A tyrosine on a strand, beside a helical surface of leucines and lysines, distinguishes this site on a type II toxin-antitoxin RelE/ParE family toxin from Bacteroidota. The binder is a nanobody, with residues numbered sequentially rather than by an antibody scheme. All structures and outcomes here are computed from models of the interface, not measured.

Target: MEIIYKKRFLKDLKSIPAKAQLAIKSVLDSLRNSDSLETANVDYLKMEGQRPGGNYYRIRIGQYRMGIEYVHPDLVVIMVAVRGGFYNAFPPK

Starting nanobody: EVQLVESGGGVVQPGGSLRLSCAASGFTFSDEPMHWVRQAPGKGPEWVSSILIDDFILLYADSVKGRFTISRDNSKNTLYLQMNSLRPEDTALYYCARTRDGDVVYVKDPEYWEYSSQGTLVTVSS

In silico complex, binder last:
């Protein structure tokens, strides 16, 4: 699966501790090596309360959440943050 | 004024090695995803490798996996491509590139990248 990266995600990742970065990298590798989000064996959930037709999901990675937009076969990685901060910023309006 | 200047190309025999360099200026290099692209005579551009985060998100075309290594030195604003086990099919003009302005990094899509105009020529021949 091809992954498109928001520059925000890359910037967020630089401020995350090395141990958590490795867990996030493992999730990215699983997504890249899979044909779809559903087959990637990642802890995903479609976000509630988004606009009709919205395609935002979050992936749980320990205490962190990774925000994505997914319309098969396209996956955009938007941001990553610790749980509390994540839900204040995601999904985008 | 973004500037990218490639060097390190040359003529090498099959099985040989070369290290390409790309000197960068005019932007904050350490925060920028960087790419290597090559263009063989009579062919379109072909993605070779990308580095999105140092030592962390490194991507390679299937044709070069295990032979080429992308890296960079942020203290020198320089991108590198170590090319080992070179084959005649690796003969091409090699360019480094950065992503166009915007909030998205497209991998494997050279149309979304900024290039220098020069490149460095690699010729692999016996």

Each step makes swaps in the incumbent, the best design so far.

## Step 1: Positions 56, 99, 103

What does F56D+T99W+D103Y do? It is predicted to be very harmful. Phe56 in CDR2 originally covers target Leu13, Gln21, Leu22 and Lys25, while Thr99 and Asp103 in CDR3 meet target Lys7 and Lys6. Aspartate probably suits the leucine patch poorly, but no reliable pose emerges to show it.

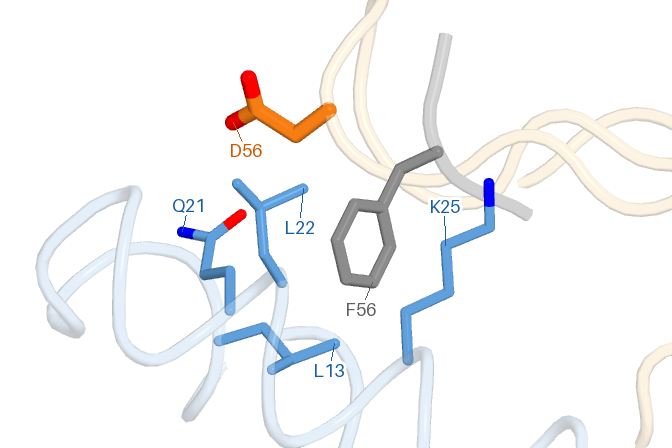
F56D, with the old side chain gray, the new one orange, and target Leu13, Gln21, Leu22 and Lys25 blue. The close-ups each come from a single predicted structure, whose polar contacts are dashed; the text counts only contacts that most of the models share.

## Step 2: Positions 53, 104, 105

How does I53V+V104Y+V105I compare? It outperforms the start in silico and becomes the incumbent. Tyr104 reaches beyond target Lys6 to Ile4 and Val76. Ile105 keeps its backbone hydrogen bond to target Tyr5 and adds packing on Tyr5 and Leu10. Broader coverage may outweigh Asp103's lost salt bridge. Val53 leaves target Leu13, which binder Ile57 now touches.

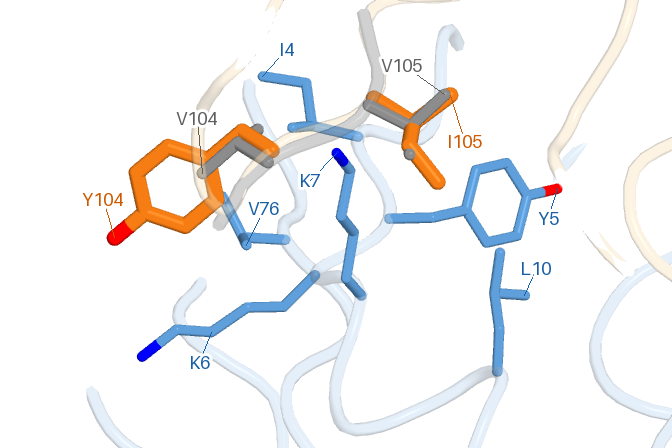
V104Y+V105I with target Ile4, Tyr5, Lys6, Leu10 and Val76.

## Step 3: Positions 59, 104, 107

What follows from L59I+Y104W+V107Y? It is expected to hurt. All three positions keep their partners, although binder Phe56 loses target Leu22. The larger rings reach nothing new, and the contacts explain little else.

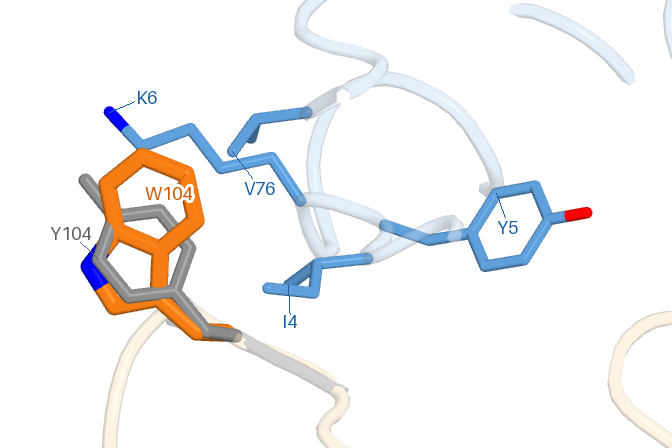
Y104W with target Ile4, Tyr5, Lys6 and Val76.

## Step 4: Positions 104, 105, 108

How does Y104D+I105M+K108Y fare? It underperforms badly in silico. Asp104 and Met105 only graze the target, and the backbone bond to its Tyr5 disappears. Position 108 exchanges a salt bridge with target Glu2 for packing on Ile4 and Tyr5, suggesting that CDR3 has slipped.

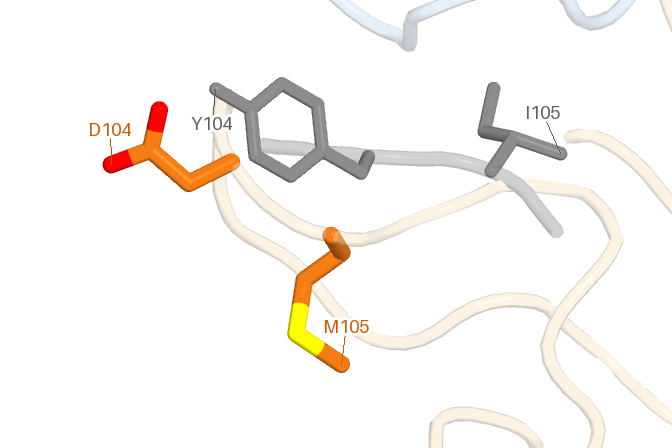
Y104D+I105M, with the old binder laid onto the new pose.

## Step 5: Positions 105, 108

Does I105V+K108R change anything? It is predicted to be harmless but no better, so the incumbent stays. Val105 packs less widely yet keeps the backbone bond. Arg108 touches target Glu2 without a salt bridge, suggesting that this charge pair is dispensable.

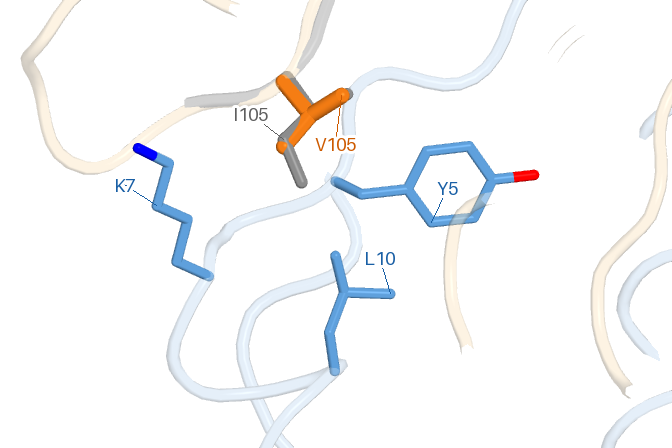
I105V with target Tyr5, Lys7 and Leu10.

## Step 6: Position 56

What about F56L alone? The swap is expected to help and is carried forward. Phenylalanine rests on target Gln21 and Leu22, whereas leucine meets Leu13, Gln21 and Lys25. Binder Val53 also gains target Lys14. A smaller, branched hydrophobe seems to fit this helical surface better than a flat ring.

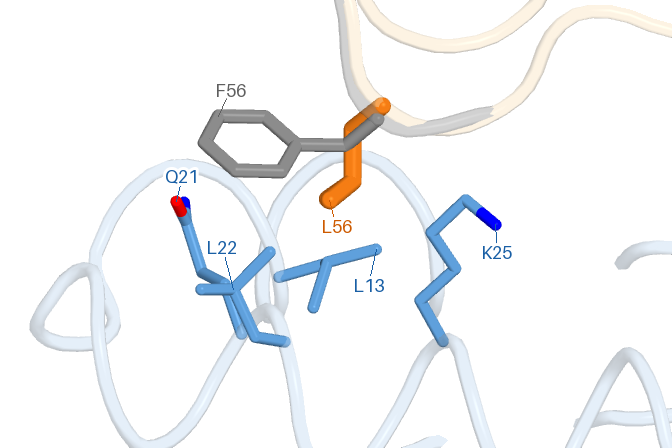
F56L with target Leu13, Gln21, Leu22 and Lys25.

## Step 7: Positions 31, 57, 105

Where does D31M+I57V+I105R rank? It severely underperforms in silico. Position 31 in CDR1 stays peripheral, while 57 shifts from target Leu13 to Tyr5. Arg105 moves onto target Ile4, and binder positions 102, 103 and 105 lose their backbone bonds. A long, charged side chain at 105 may disrupt the strand pairing.

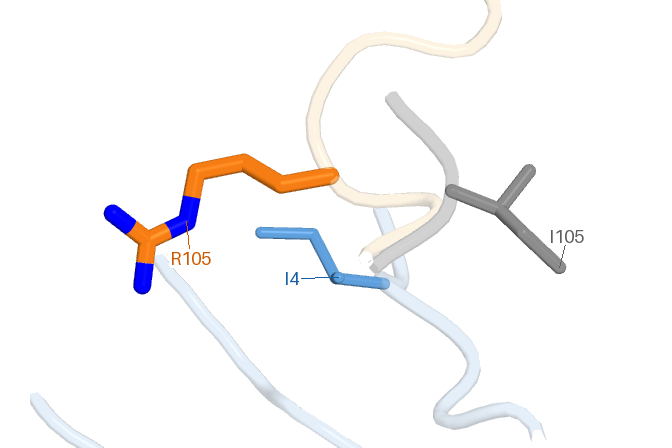
I105R near target Ile4, with the old binder laid onto the new pose.

## Step 8: Positions 56, 100, 104

What is the effect of L56F+R100L+Y104V? It is expected to hurt greatly. Phe56 retains only target Gln21, Val104 retains only target Lys6, and position 100 remains marginal. Asp103 recovers its salt bridge, which apparently cannot make up for the lost packing.

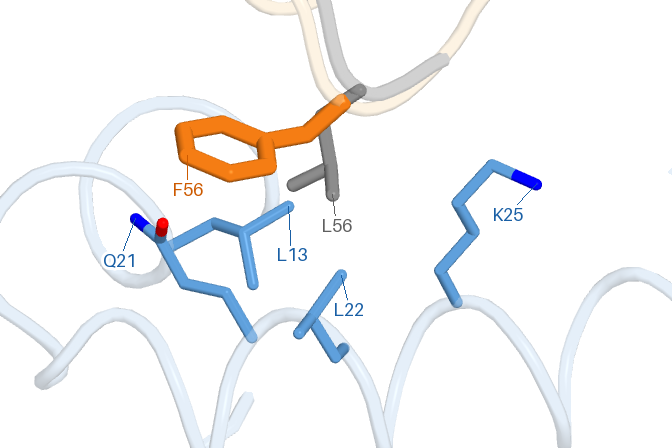
L56F with target Leu13, Gln21, Leu22 and Lys25.

## Step 9: Positions 108, 113

How does K108G+W113F turn out? The pair is predicted to be helpful and joins the incumbent. Gly108 gives up the salt bridge to target Glu2, and position 113 has no stable contact before or after. Elsewhere, binder Ile57 gains target Lys25 and binder Leu59 gains target Tyr5. The benefit may be indirect, through a resettled CDR3, and neither swap can be credited alone.

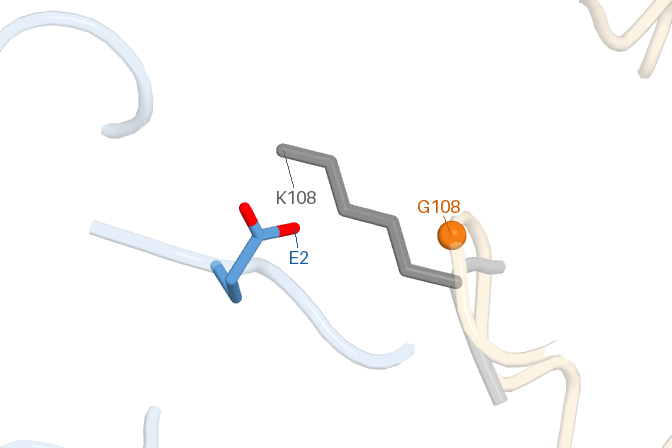
K108G with target Glu2.

## Step 10: Positions 52, 59

What happens with L52K+L59I? It is predicted to be very harmful, leaving no trustworthy pose. In the incumbent, Leu52 lies against target Tyr5 and Leu10, and Leu59 against target Tyr5 and Arg32. Placing a charge in the nonpolar contact at 52 is a plausible cause.

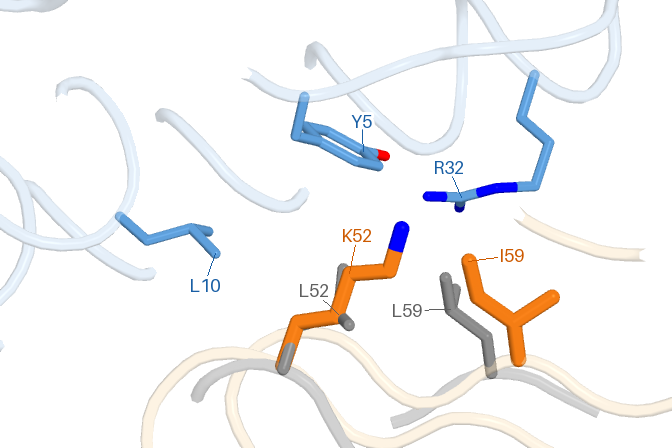
L52K+L59I with target Tyr5, Leu10 and Arg32.

## Step 11: Positions 52, 53, 100

Does L52F+V53E+R100S help or hurt? It is expected to hurt considerably. Phe52 and Glu53 keep their partners, and Ser100 gains a backbone bond to target Lys7, but binder Leu56 and Ile57 both leave target Leu13. Extra bulk or charge beside target Leu10 may displace CDR2.

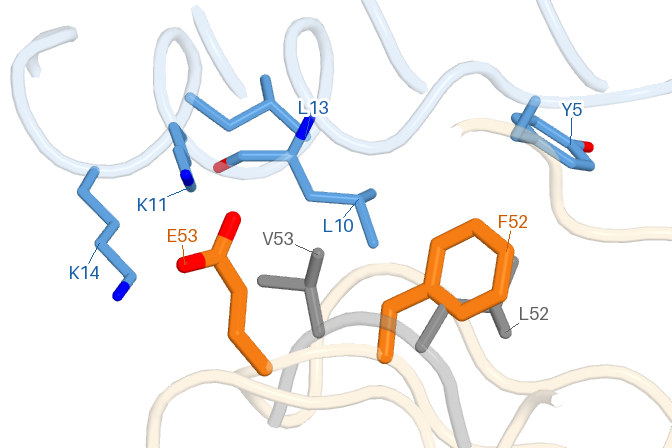
L52F+V53E with target Tyr5, Leu10, Leu13 and Lys14.

## Step 12: Positions 33, 104, 106

How does P33V+Y104W+Y106I perform? It underperforms in silico. The swapped positions keep their contacts and Asp103 regains its salt bridge, but binder Ile57, Leu59 and Thr99 lose target Lys25, Tyr5 and Lys7, respectively. Tryptophan again reaches no further than tyrosine, though its own effect is not isolated.

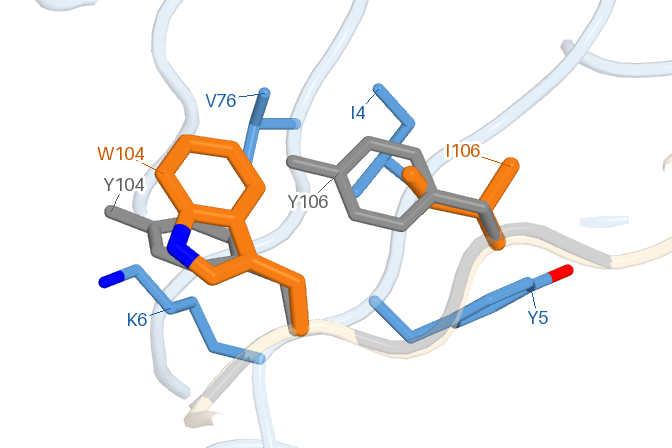
Y104W+Y106I with target Ile4, Tyr5, Lys6 and Val76.

## Step 13: Positions 52, 104, 105

What comes of L52Q+Y104I+I105L? The combination is predicted to be highly harmful. It puts a polar group where Leu52 meets target Tyr5 and Leu10, removes the ring at 104, and drops strand-favoring beta branching at 105. Without a dependable pose, the cause stays open.

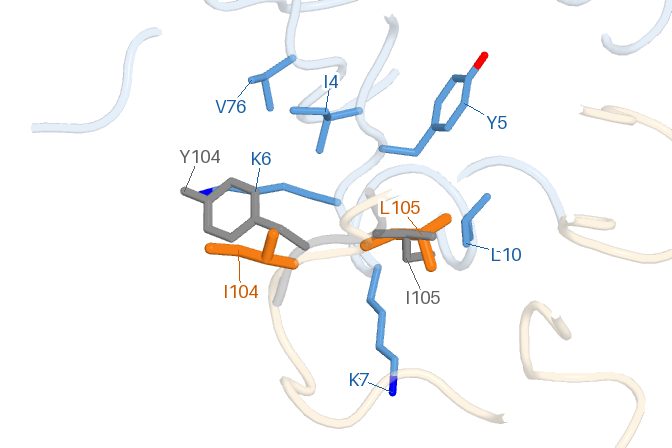
Y104I+I105L with target Ile4, Tyr5, Lys6, Leu10 and Val76.

## Step 14: Positions 52, 99, 102

And L52F+T99Y+G102Y? In silico, it underperforms by a wide margin. Phe52 and Tyr102 preserve their contacts, while Tyr99 leaves target Lys7, which gains a salt bridge from binder Asp101. Binder Ile57 loses target Leu13 and Lys25, and binder Ile105 loses target Leu10. The added rings may crowd their neighbors away.

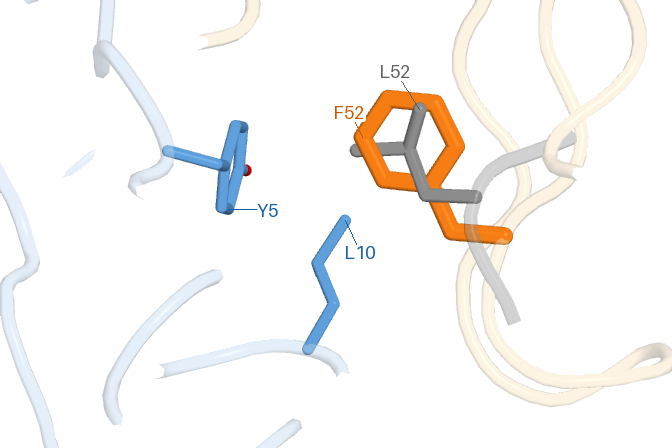
L52F with target Tyr5 and Leu10.

## Step 15: Positions 31, 106

What does D31W+Y106M bring? It is expected to hurt. Trp31 merely brushes target Lys14, as aspartate does, and Met106 takes the ring's place on target Ile4. Binder Ile57 and Thr99 lose target Lys25 and Lys7, respectively, for reasons the local contacts leave unclear.

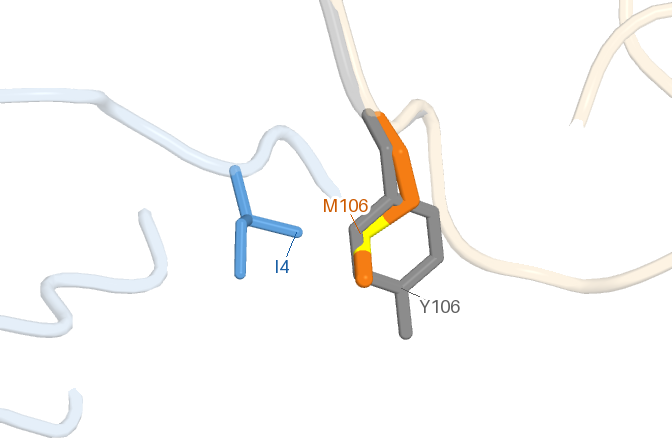
Y106M with target Ile4.

## Step 16: Position 105

How does I105V fare on its own? It is predicted to be harmless, ranking about level, and the incumbent stays. Valine loses target Leu10 but keeps the packing on Lys7 and the backbone bond to Tyr5. Strand pairing seems to matter more than isoleucine's extra carbon.

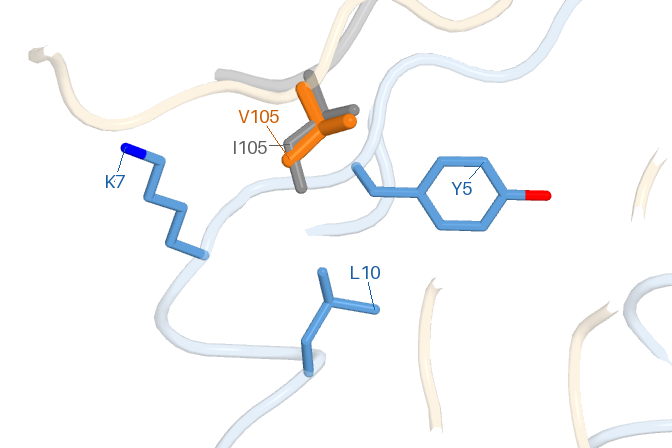
I105V with target Tyr5, Lys7 and Leu10.

## The design and its interface

The best design comes from step 9, carries I53V+F56L+V104Y+V105I+K108G+W113F, and far outperforms the start in silico, with a confidently predicted interface.

Final nanobody: EVQLVESGGGVVQPGGSLRLSCAASGFTFSDEPMHWVRQAPGKGPEWVSSILVDDLILLYADSVKGRFTISRDNSKNTLYLQMNSLRPEDTALYYCARTRDGDYIYVGDPEYFEYSSQGTLVTVSS

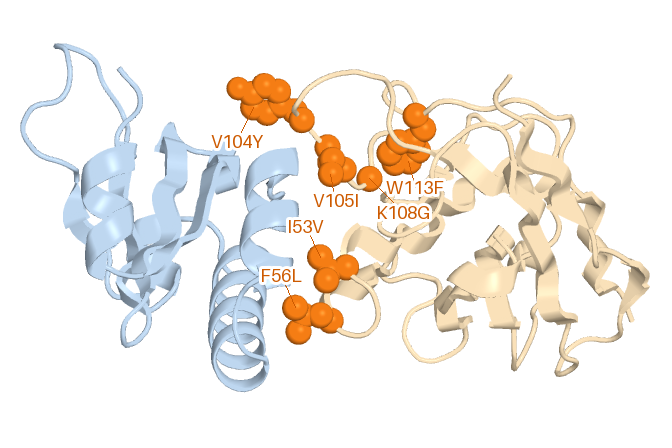
The final complex, with the target pale blue, the binder pale orange, and side chains that differ from the start as orange spheres.

The predictions favor a CDR3 that pairs with the target's strand, with backbone bonds from binder 105 to target Tyr5 and from binder 102 and 103 to target Lys7. They favor isoleucine or valine at 105, and the best designs have tyrosines at 104 and 106 over target Ile4. In and beside CDR2, they favor moderate aliphatic side chains: Leu52 and Val53 on target Leu10, Leu56 and Ile57 on target Leu13 and Lys25, and Leu59 on target Tyr5 and Arg32.

Despite the site's many lysines, salt bridges appear optional. Although the evidence comes from combined swaps, the predictions favor avoiding charge at binder 52, 53, 56, 104 and 105, bulky rings at 52 and 99, and tryptophan at 104.